# Editing a minibinder against ABC-three component system middle component 8

The target is ABC-three component system middle component 8, from Eubacteriales, or possibly one domain of it. Its site is mostly helical, with leucines and phenylalanines among polar and charged residues. The binder has 78 residues and four helices.

Target sequence: MIKPTKFLNLNTCILKISSEILSILIEEKSITFSDLQSKLLKDSNEDYEYNFLPSIDFLFLLGKIKYSPKTDILELIQ

Starting binder: MKIDKETEEEAKKLIKEAKKMFKNNPEYVKKALKEFGFSGEVQYKQLKKFFEIIDEELKHNPEAFEAAIALLKILKKQ

Here is the predicted structure of the unmutated complex.
């Protein structure tokens, strides 16, 4: 194990990051994956870097976002 | 913070439905994860661990429960 994160908070990070992603999408309507990642990771939080993709995947499972690979755009499903 | 019973049950339902989707559609989940350009197996394993422990975390970790409530509130404002 070379990435010592606080394993007690893994679930909190996914739920918290998911909430932050939704808040951004509500305001922006759509955003590229690259821009979203930059907005969330600008302060270099390792827990955010580790949990960003699982949080996107969690929102996808909820049926709340869609991704367009050709344009790299994430959108909120209303 | 005072959380009413209906809001608590809605947050639990949100997590339960995401878990059900994850369990019932493993190949769909892995394919969707891979569309973001990352290893779908790593993210799948992270999300699997999240769903294995989230019920206990919600019972015993106030930060996890508060994160779930915050996510629910954002979803209800859409």
């Amino acid at each position: 194990m070379i990435k010592p994160t606080k394993f007690l908070n893994l679930n909190t990070c996914i739920l918290k990051i998911s909430s932050e992603i939704l808040s951004i999408l509500i305001e922006e309507k759509s955003i590229t994956f690259s821009d979203l990642q930059s907005k969330l990771l600008k302060d270099s939080n390792e827990d955010y870097e580790y949990n960003f993709l699982p949080s996107i995947d969690f929102l996808f499972l909820l049926g709340k976002i869609k991704y367009s690979p050709k344009t790299d755009i994430l959108e909120l499903i209303q | 913070m005072k959380i009413d019973k209906e809001t608590e049950e809605e947050a639990k339902k949100l997590i339960k439905e995401a878990k059900k989707m994850f369990k019932n559609n493993p190949e769909y989940v892995k394919k969707a994860l891979k569309e973001f350009g990352f290893s779908g197996e790593v993210q799948y394993k992270q999300l699997k661990k999240f769903f294995e422990i989230i019920d206990e975390e919600l019972k015993h970790n106030p930060e996890a429960f508060e994160a779930a409530i915050a996510l629910l509130k954002i979803l209800k404002k859409q």

Every structure here is computed, and every statement about binding is inferred from those models rather than measured. Each candidate is compared with the parent, the best design so far.

## Arginine in place of Gln43

Binder Gln43, in helix 3, rests against target Leu53. What does a positive charge do here?

Prediction: Affinity is expected to stay about the same. Arginine forms a salt bridge with target Asp57, perhaps only offsetting the lost Leu53 contact. The parent stays.

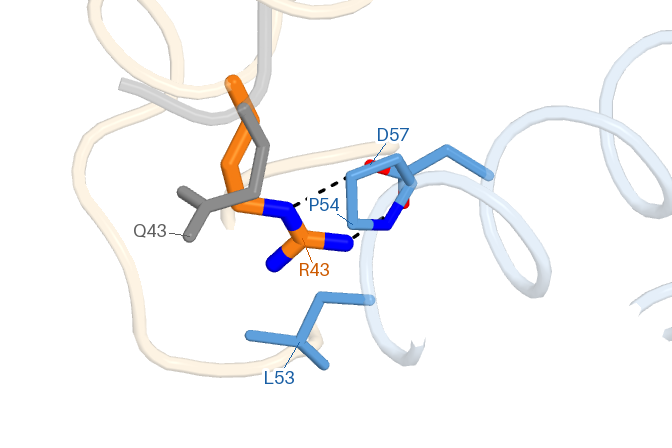
Arginine in place of Gln43 near target Leu53, Pro54 and Asp57, with the old side chain gray, the new orange and target residues blue. Here and below, any dashes link polar atoms that lie close in one sampled model; the text counts only contacts that most of the models share.

## Leucine in place of Phe50, alanine in place of Ile53, leucine in place of Ile74

In helix 3, binder Phe50 meets target Asn11, Ile14, Leu15 and Phe58, and binder Ile53 meets Asn11. In helix 4, Ile74 touches target Ser19 and Leu22. How do other nonpolar residues compare?

Prediction: The trio is expected to reduce affinity and is dropped. No reliable binding pose emerges. Smaller side chains may leave gaps, but no single edit can be blamed.

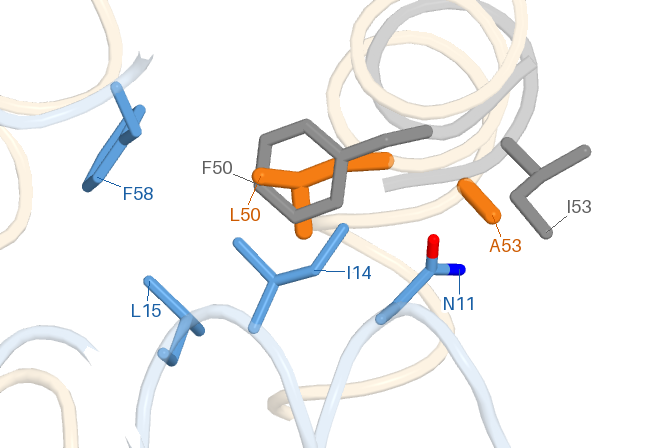
Leucine in place of Phe50 and alanine in place of Ile53, near target Asn11, Ile14, Leu15 and Phe58.

## Phenylalanine in place of Leu71

Binder Leu71, in helix 4, lies against target Ser18, Ser19, Leu22 and Phe58, with a backbone hydrogen bond to Ser19. How does a ring fare here?

Prediction: It is expected to reduce affinity, so leucine stays. The binder's placement becomes uncertain, possibly because the rigid ring is too bulky.

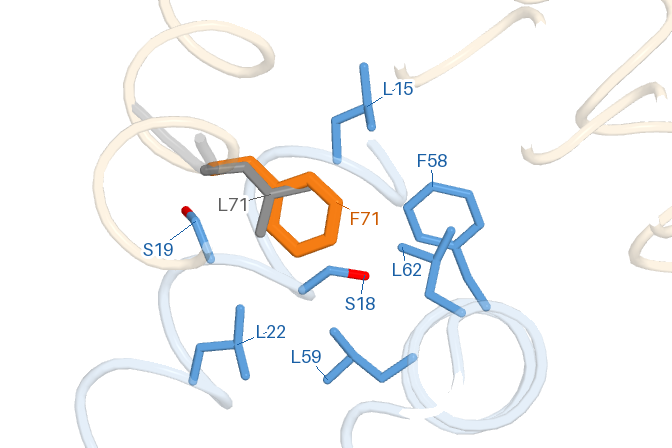
Phenylalanine in place of Leu71, near target Ser18, Ser19, Leu22 and Phe58.

## Aspartate in place of Leu33, tyrosine in place of Gln43, threonine in place of Leu71

Binder Leu33, in helix 2, touches target Asp57. Binder Gln43 and Leu71 meet target Leu53 and the patch around Ser19, respectively. What follows from changing all three?

Prediction: Reduced affinity is expected, and the parent stands. The model settles on no pose. Aspartate may repel Asp57 and threonine may underfill leucine's space, though the effects cannot be separated.

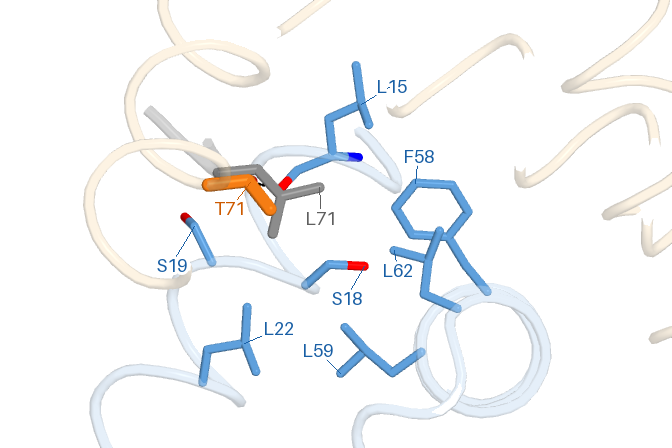
Threonine in place of Leu71, near target Ser18, Ser19, Leu22 and Phe58.

## Tyrosine in place of Phe50, asparagine in place of Ile74, glutamate in place of Leu75

Binder Phe50 sits by target Phe58. Binder Ile74 and Leu75 share target Leu22, and Leu75 also reaches target Lys64. How does the site receive more polar partners?

Prediction: These edits are expected to reduce affinity and are discarded. No dependable complex results. Burying polar groups may cost more than any pairing with Lys64 returns.

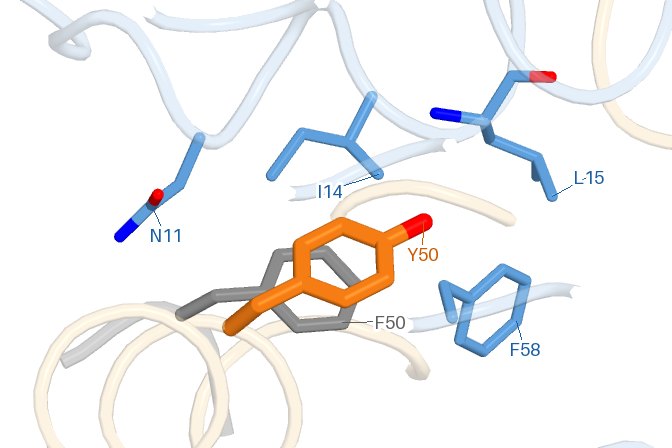
Tyrosine in place of Phe50, near target Asn11, Ile14, Leu15 and Phe58.

## Phenylalanine in place of Leu33

Binder Leu33 leans on target Asp57. What does a larger, aromatic side chain change?

Prediction: The edit is expected to enhance affinity, and this candidate becomes the parent. The ring touches the same Asp57, so the contacts alone do not explain the gain.

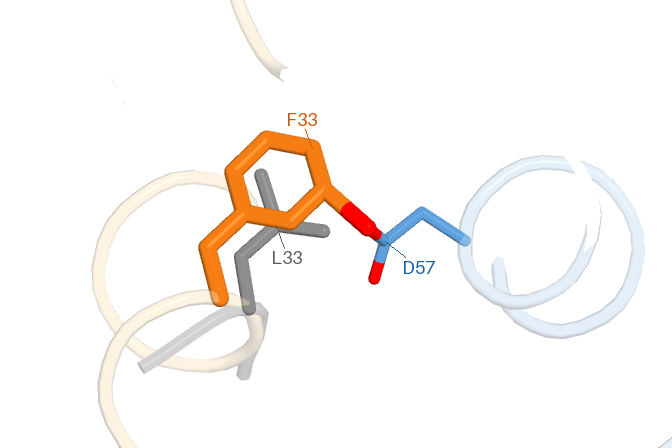
Phenylalanine in place of Leu33, beside target Asp57.

## Methionine in place of Gln46

Binder Gln46, in helix 3, touches target Tyr50 and Pro54 and hydrogen-bonds to that tyrosine's backbone. What happens when a thioether replaces the amide?

Prediction: Enhanced affinity is expected, and methionine is carried forward. It keeps both neighbors without the hydrogen bond. Binder Val29 now reaches target Leu61, and binder Phe33 reaches target Phe60 and Leu61, suggesting that broader nonpolar packing outweighs the lost bond.

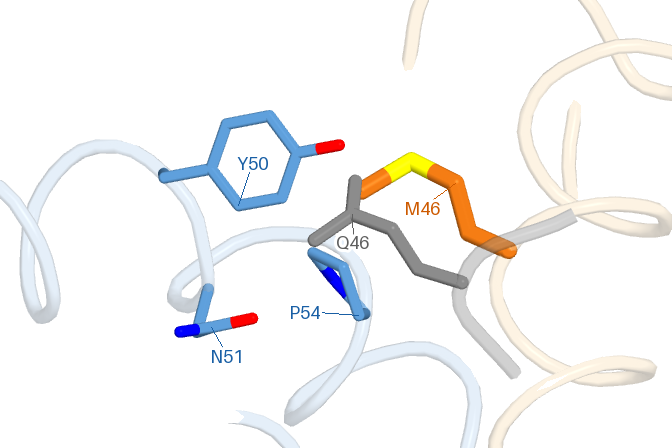
Methionine in place of Gln46, near target Tyr50, Asn51 and Pro54.

## Glutamine in place of Glu57

Binder Glu57, in helix 3, only grazes target Leu8 and Asn11. Does its charge matter?

Prediction: Expected affinity is essentially unchanged, and glutamate stays. Glutamine finds no lasting partner, although binder Leu47 gains contact with target Asp57. The position seems peripheral.

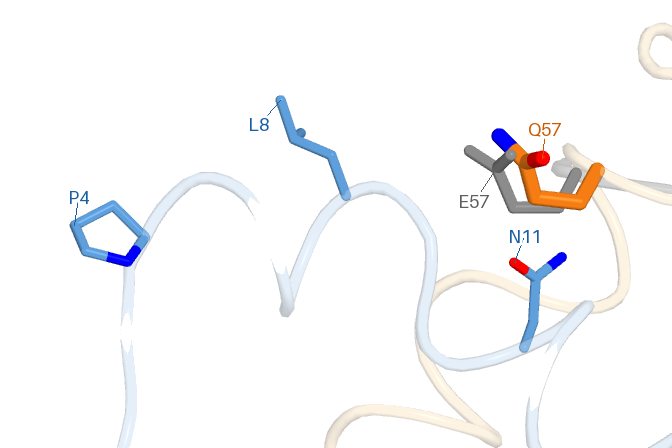
Glutamine in place of Glu57, near target Pro4, Leu8 and Asn11.

## Threonine in place of Glu63, lysine in place of Leu71, proline in place of Leu75

Along helix 4, binder Glu63 brushes target Thr12, Leu71 meets target Ser18, Ser19 and Phe58, and Leu75 meets target Leu22 and Lys64. How does the rewritten helix do?

Prediction: It is expected to reduce affinity sharply and is set aside. The pose is unresolved. Lysine may bury a charge and proline may disrupt the helix, but neither is tested alone.

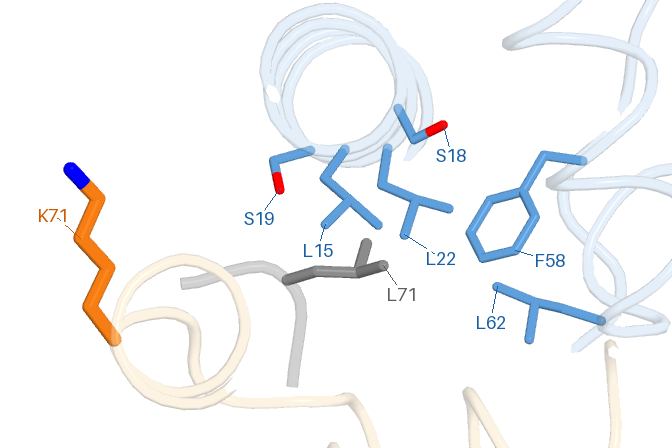
Lysine in place of Leu71, overlaid on the parent's pose near target Ser18, Ser19 and Phe58.

## Isoleucine in place of Phe50

Binder Phe50 spans target Asn11, Ile14, Leu15 and Phe58. How does a branched hydrocarbon compare with the ring?

Prediction: A large reduction in affinity is expected, so phenylalanine stays. The binder has no convincing placement. Together with the earlier leucine and tyrosine candidates, this suggests a preference for a broad, wholly nonpolar ring.

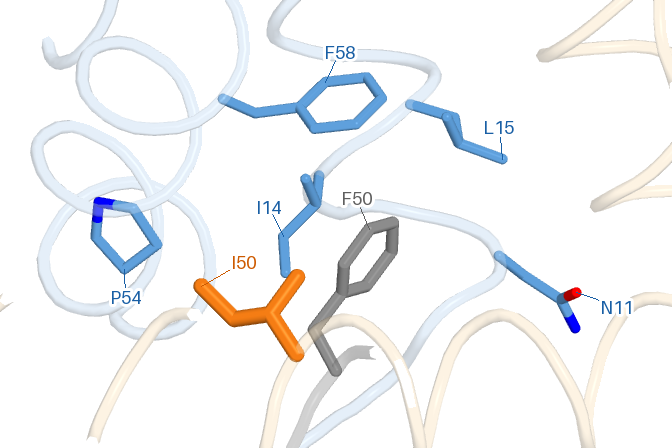
Isoleucine in place of Phe50, near target Asn11, Ile14, Leu15 and Phe58.

## Glutamine in place of Glu35

Binder Glu35, in helix 2, skims target Tyr67 and Pro69. What comes of neutralizing it?

Prediction: Glutamine is expected to enhance affinity and joins the parent. Its own contacts remain faint and do not explain the result. Elsewhere, binder Lys49 meets target Leu10 and binder Glu57 hydrogen-bonds to target Asn9. Binder Phe36 leaves target Asp57, and binder Leu71 loses its backbone bond to target Ser19.

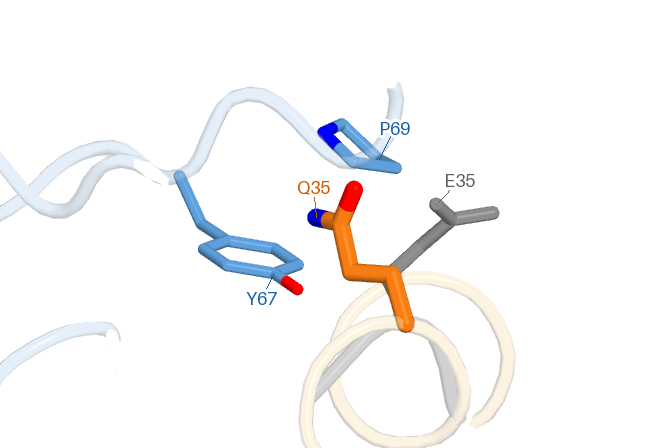
Glutamine in place of Glu35, near target Tyr67 and Pro69.

## Valine in place of Met21

Binder Met21, in helix 1, now only just reaches target Leu61. What does a shorter, branched residue do?

Prediction: Affinity is expected to hold level, and methionine stays. Valine settles against Leu61, but binder Glu57 loses its bond to target Asn9, so the changes may cancel.

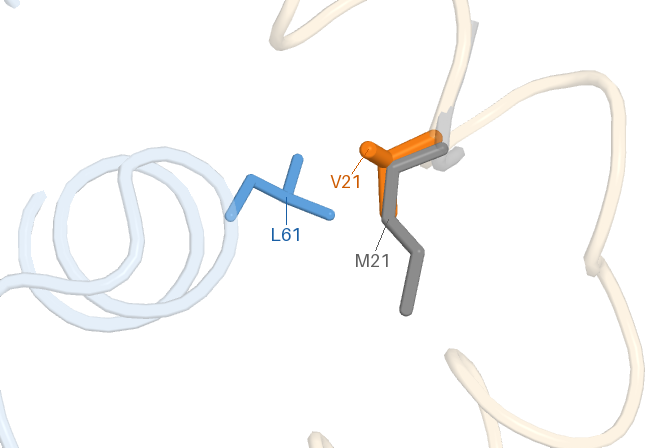
Valine in place of Met21, beside target Leu61.

## Serine in place of Asp4, methionine in place of Leu47, isoleucine in place of Ala70

Binder Asp4, in a loop, has no stable target partner. Leu47, in helix 3, touches target Asp57 and Phe58, while Ala70, in helix 4, grazes target Ser19. What is their combined effect?

Prediction: The set is expected to enhance affinity, and all three are kept. Met47 adds target Pro54 and Leu61 to leucine's contacts, while binder Met46 loses target Tyr50. Ser4 and Ile70 gain no contacts, making Met47 the plausible, though unproven, contributor.

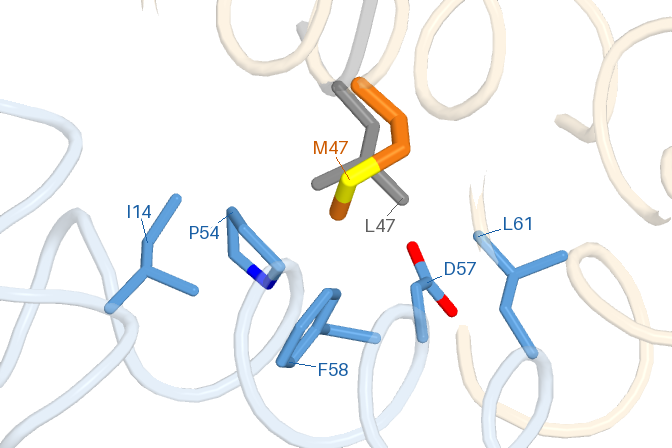
Methionine in place of Leu47, near target Pro54, Asp57, Phe58 and Leu61.

## Proline in place of Phe36

Binder Phe36, in helix 2, covers target Ile56, Phe60 and Tyr67. What happens with proline here?

Prediction: Little change in affinity is expected, and the parent is retained. Proline makes no persistent contact, but binder Phe33 trades target Asp57 and Leu61 for Tyr67 and the target's own Phe33. Binder Ala18 gains target Phe58, and binder Met47 loses target Leu61. This repacking may compensate for the missing ring.

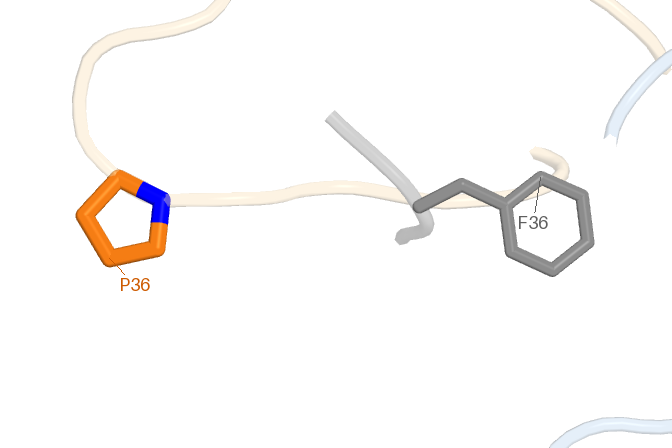
Proline in place of Phe36, with the parent overlaid on the candidate's pose and no target residue near enough to draw.

## Serine in place of Met47, arginine in place of Ala68, leucine in place of Ile70

Binder Met47 contacts target Pro54, Asp57, Phe58 and Leu61. In helix 4, Ala68 and Ile70 lightly touch target Leu15 and Ser19, respectively. Where does this combination lead?

Prediction: It is expected to reduce affinity greatly and is dropped. No trustworthy pose appears. Serine may leave a cavity, or arginine may crowd Leu15.

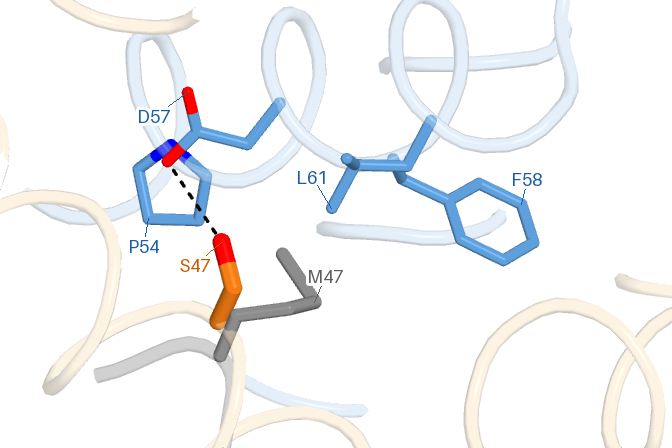
Serine in place of Met47, near target Pro54, Asp57, Phe58 and Leu61.

## Lysine in place of Met47

Binder Met47 touches acidic Asp57 and nonpolar Pro54, Phe58 and Leu61 on the target. How does a similarly flexible, positively charged chain fare?

Prediction: Strongly reduced affinity is expected, so methionine remains. The model cannot place the binder with confidence. Burying a charge probably costs more than a salt bridge could repay.

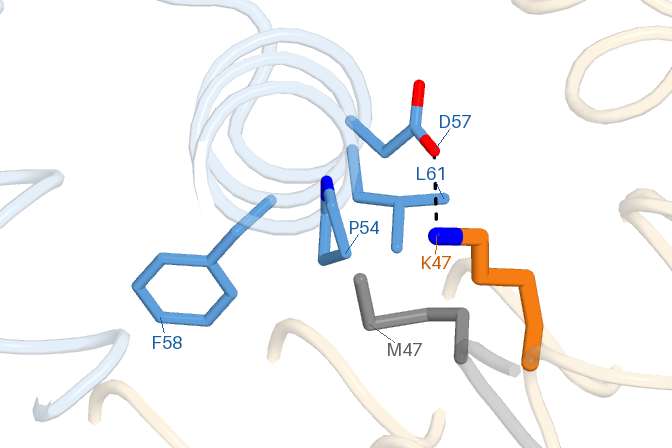
Lysine in place of Met47, near target Pro54, Asp57, Phe58 and Leu61.

## Arginine in place of Leu75

Binder Leu75 rests on target Leu22 and Lys64. What does arginine do this near the end of the chain?

Prediction: The edit is expected to reduce affinity steeply and is not kept. Arginine holds no steady contact. Binder Phe50 and Ala64 lose backbone hydrogen bonds to target Asn11 and Thr12, respectively, and binder Ile54 leaves Asn11. Lost nonpolar packing is a likely cause, consistent with the glutamate and proline candidates.

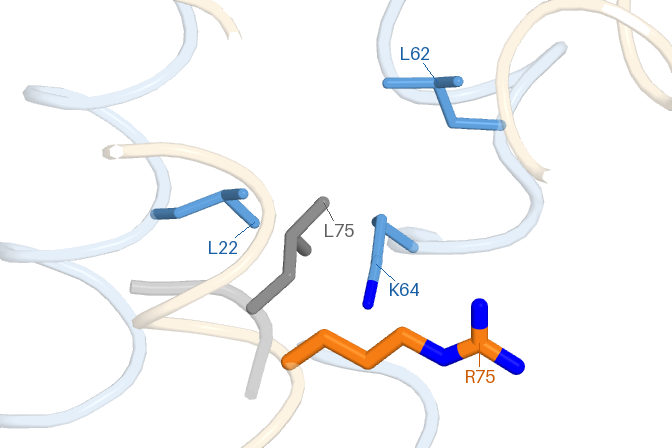
Arginine in place of Leu75, near target Leu22, Leu62 and Lys64.

## The resulting design and what this target wants

The best design carries Ser4, Phe33, Gln35, Met46, Met47 and Ile70. Together these edits are expected to enhance affinity greatly over the start, and the interface is modelled with confidence.

Final binder: MKISKETEEEAKKLIKEAKKMFKNNPEYVKKAFKQFGFSGEVQYKMMKKFFEIIDEELKHNPEAFEAAIILLKILKKQ

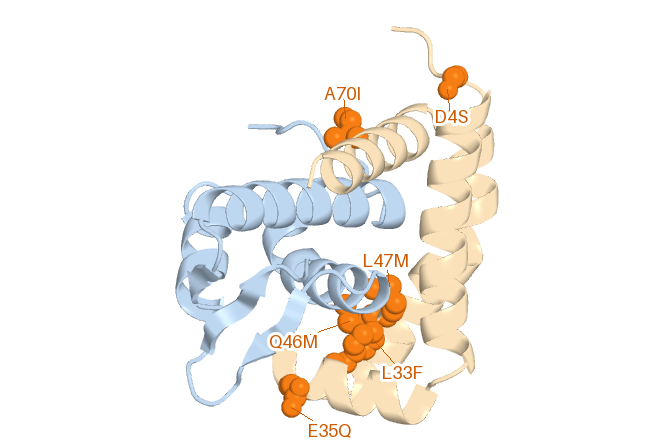
The whole final complex, with the target pale blue, the binder pale orange and side chains that differ from the start as orange spheres.

The predictions favor nonpolar coverage of target Pro54, Phe58, Phe60 and Leu61, supplied by phenylalanines at binder positions 33 and 50 and flexible methionines at 46 and 47. In helix 4, they favor leucines at 71 and 75, facing target Ser19 and Leu22. At the rim, neutral glutamine is preferred to glutamate at binder position 35, while 21, 36, 43 and 57 each tolerate the one edit tested alone.

They argue against charges at binder positions 47 and 75, and probably 71, even with an opposite charge nearby. Shape matters as well as hydrophobicity: the predictions disfavor both shrinking binder Phe50 to isoleucine and enlarging binder Leu71 to phenylalanine.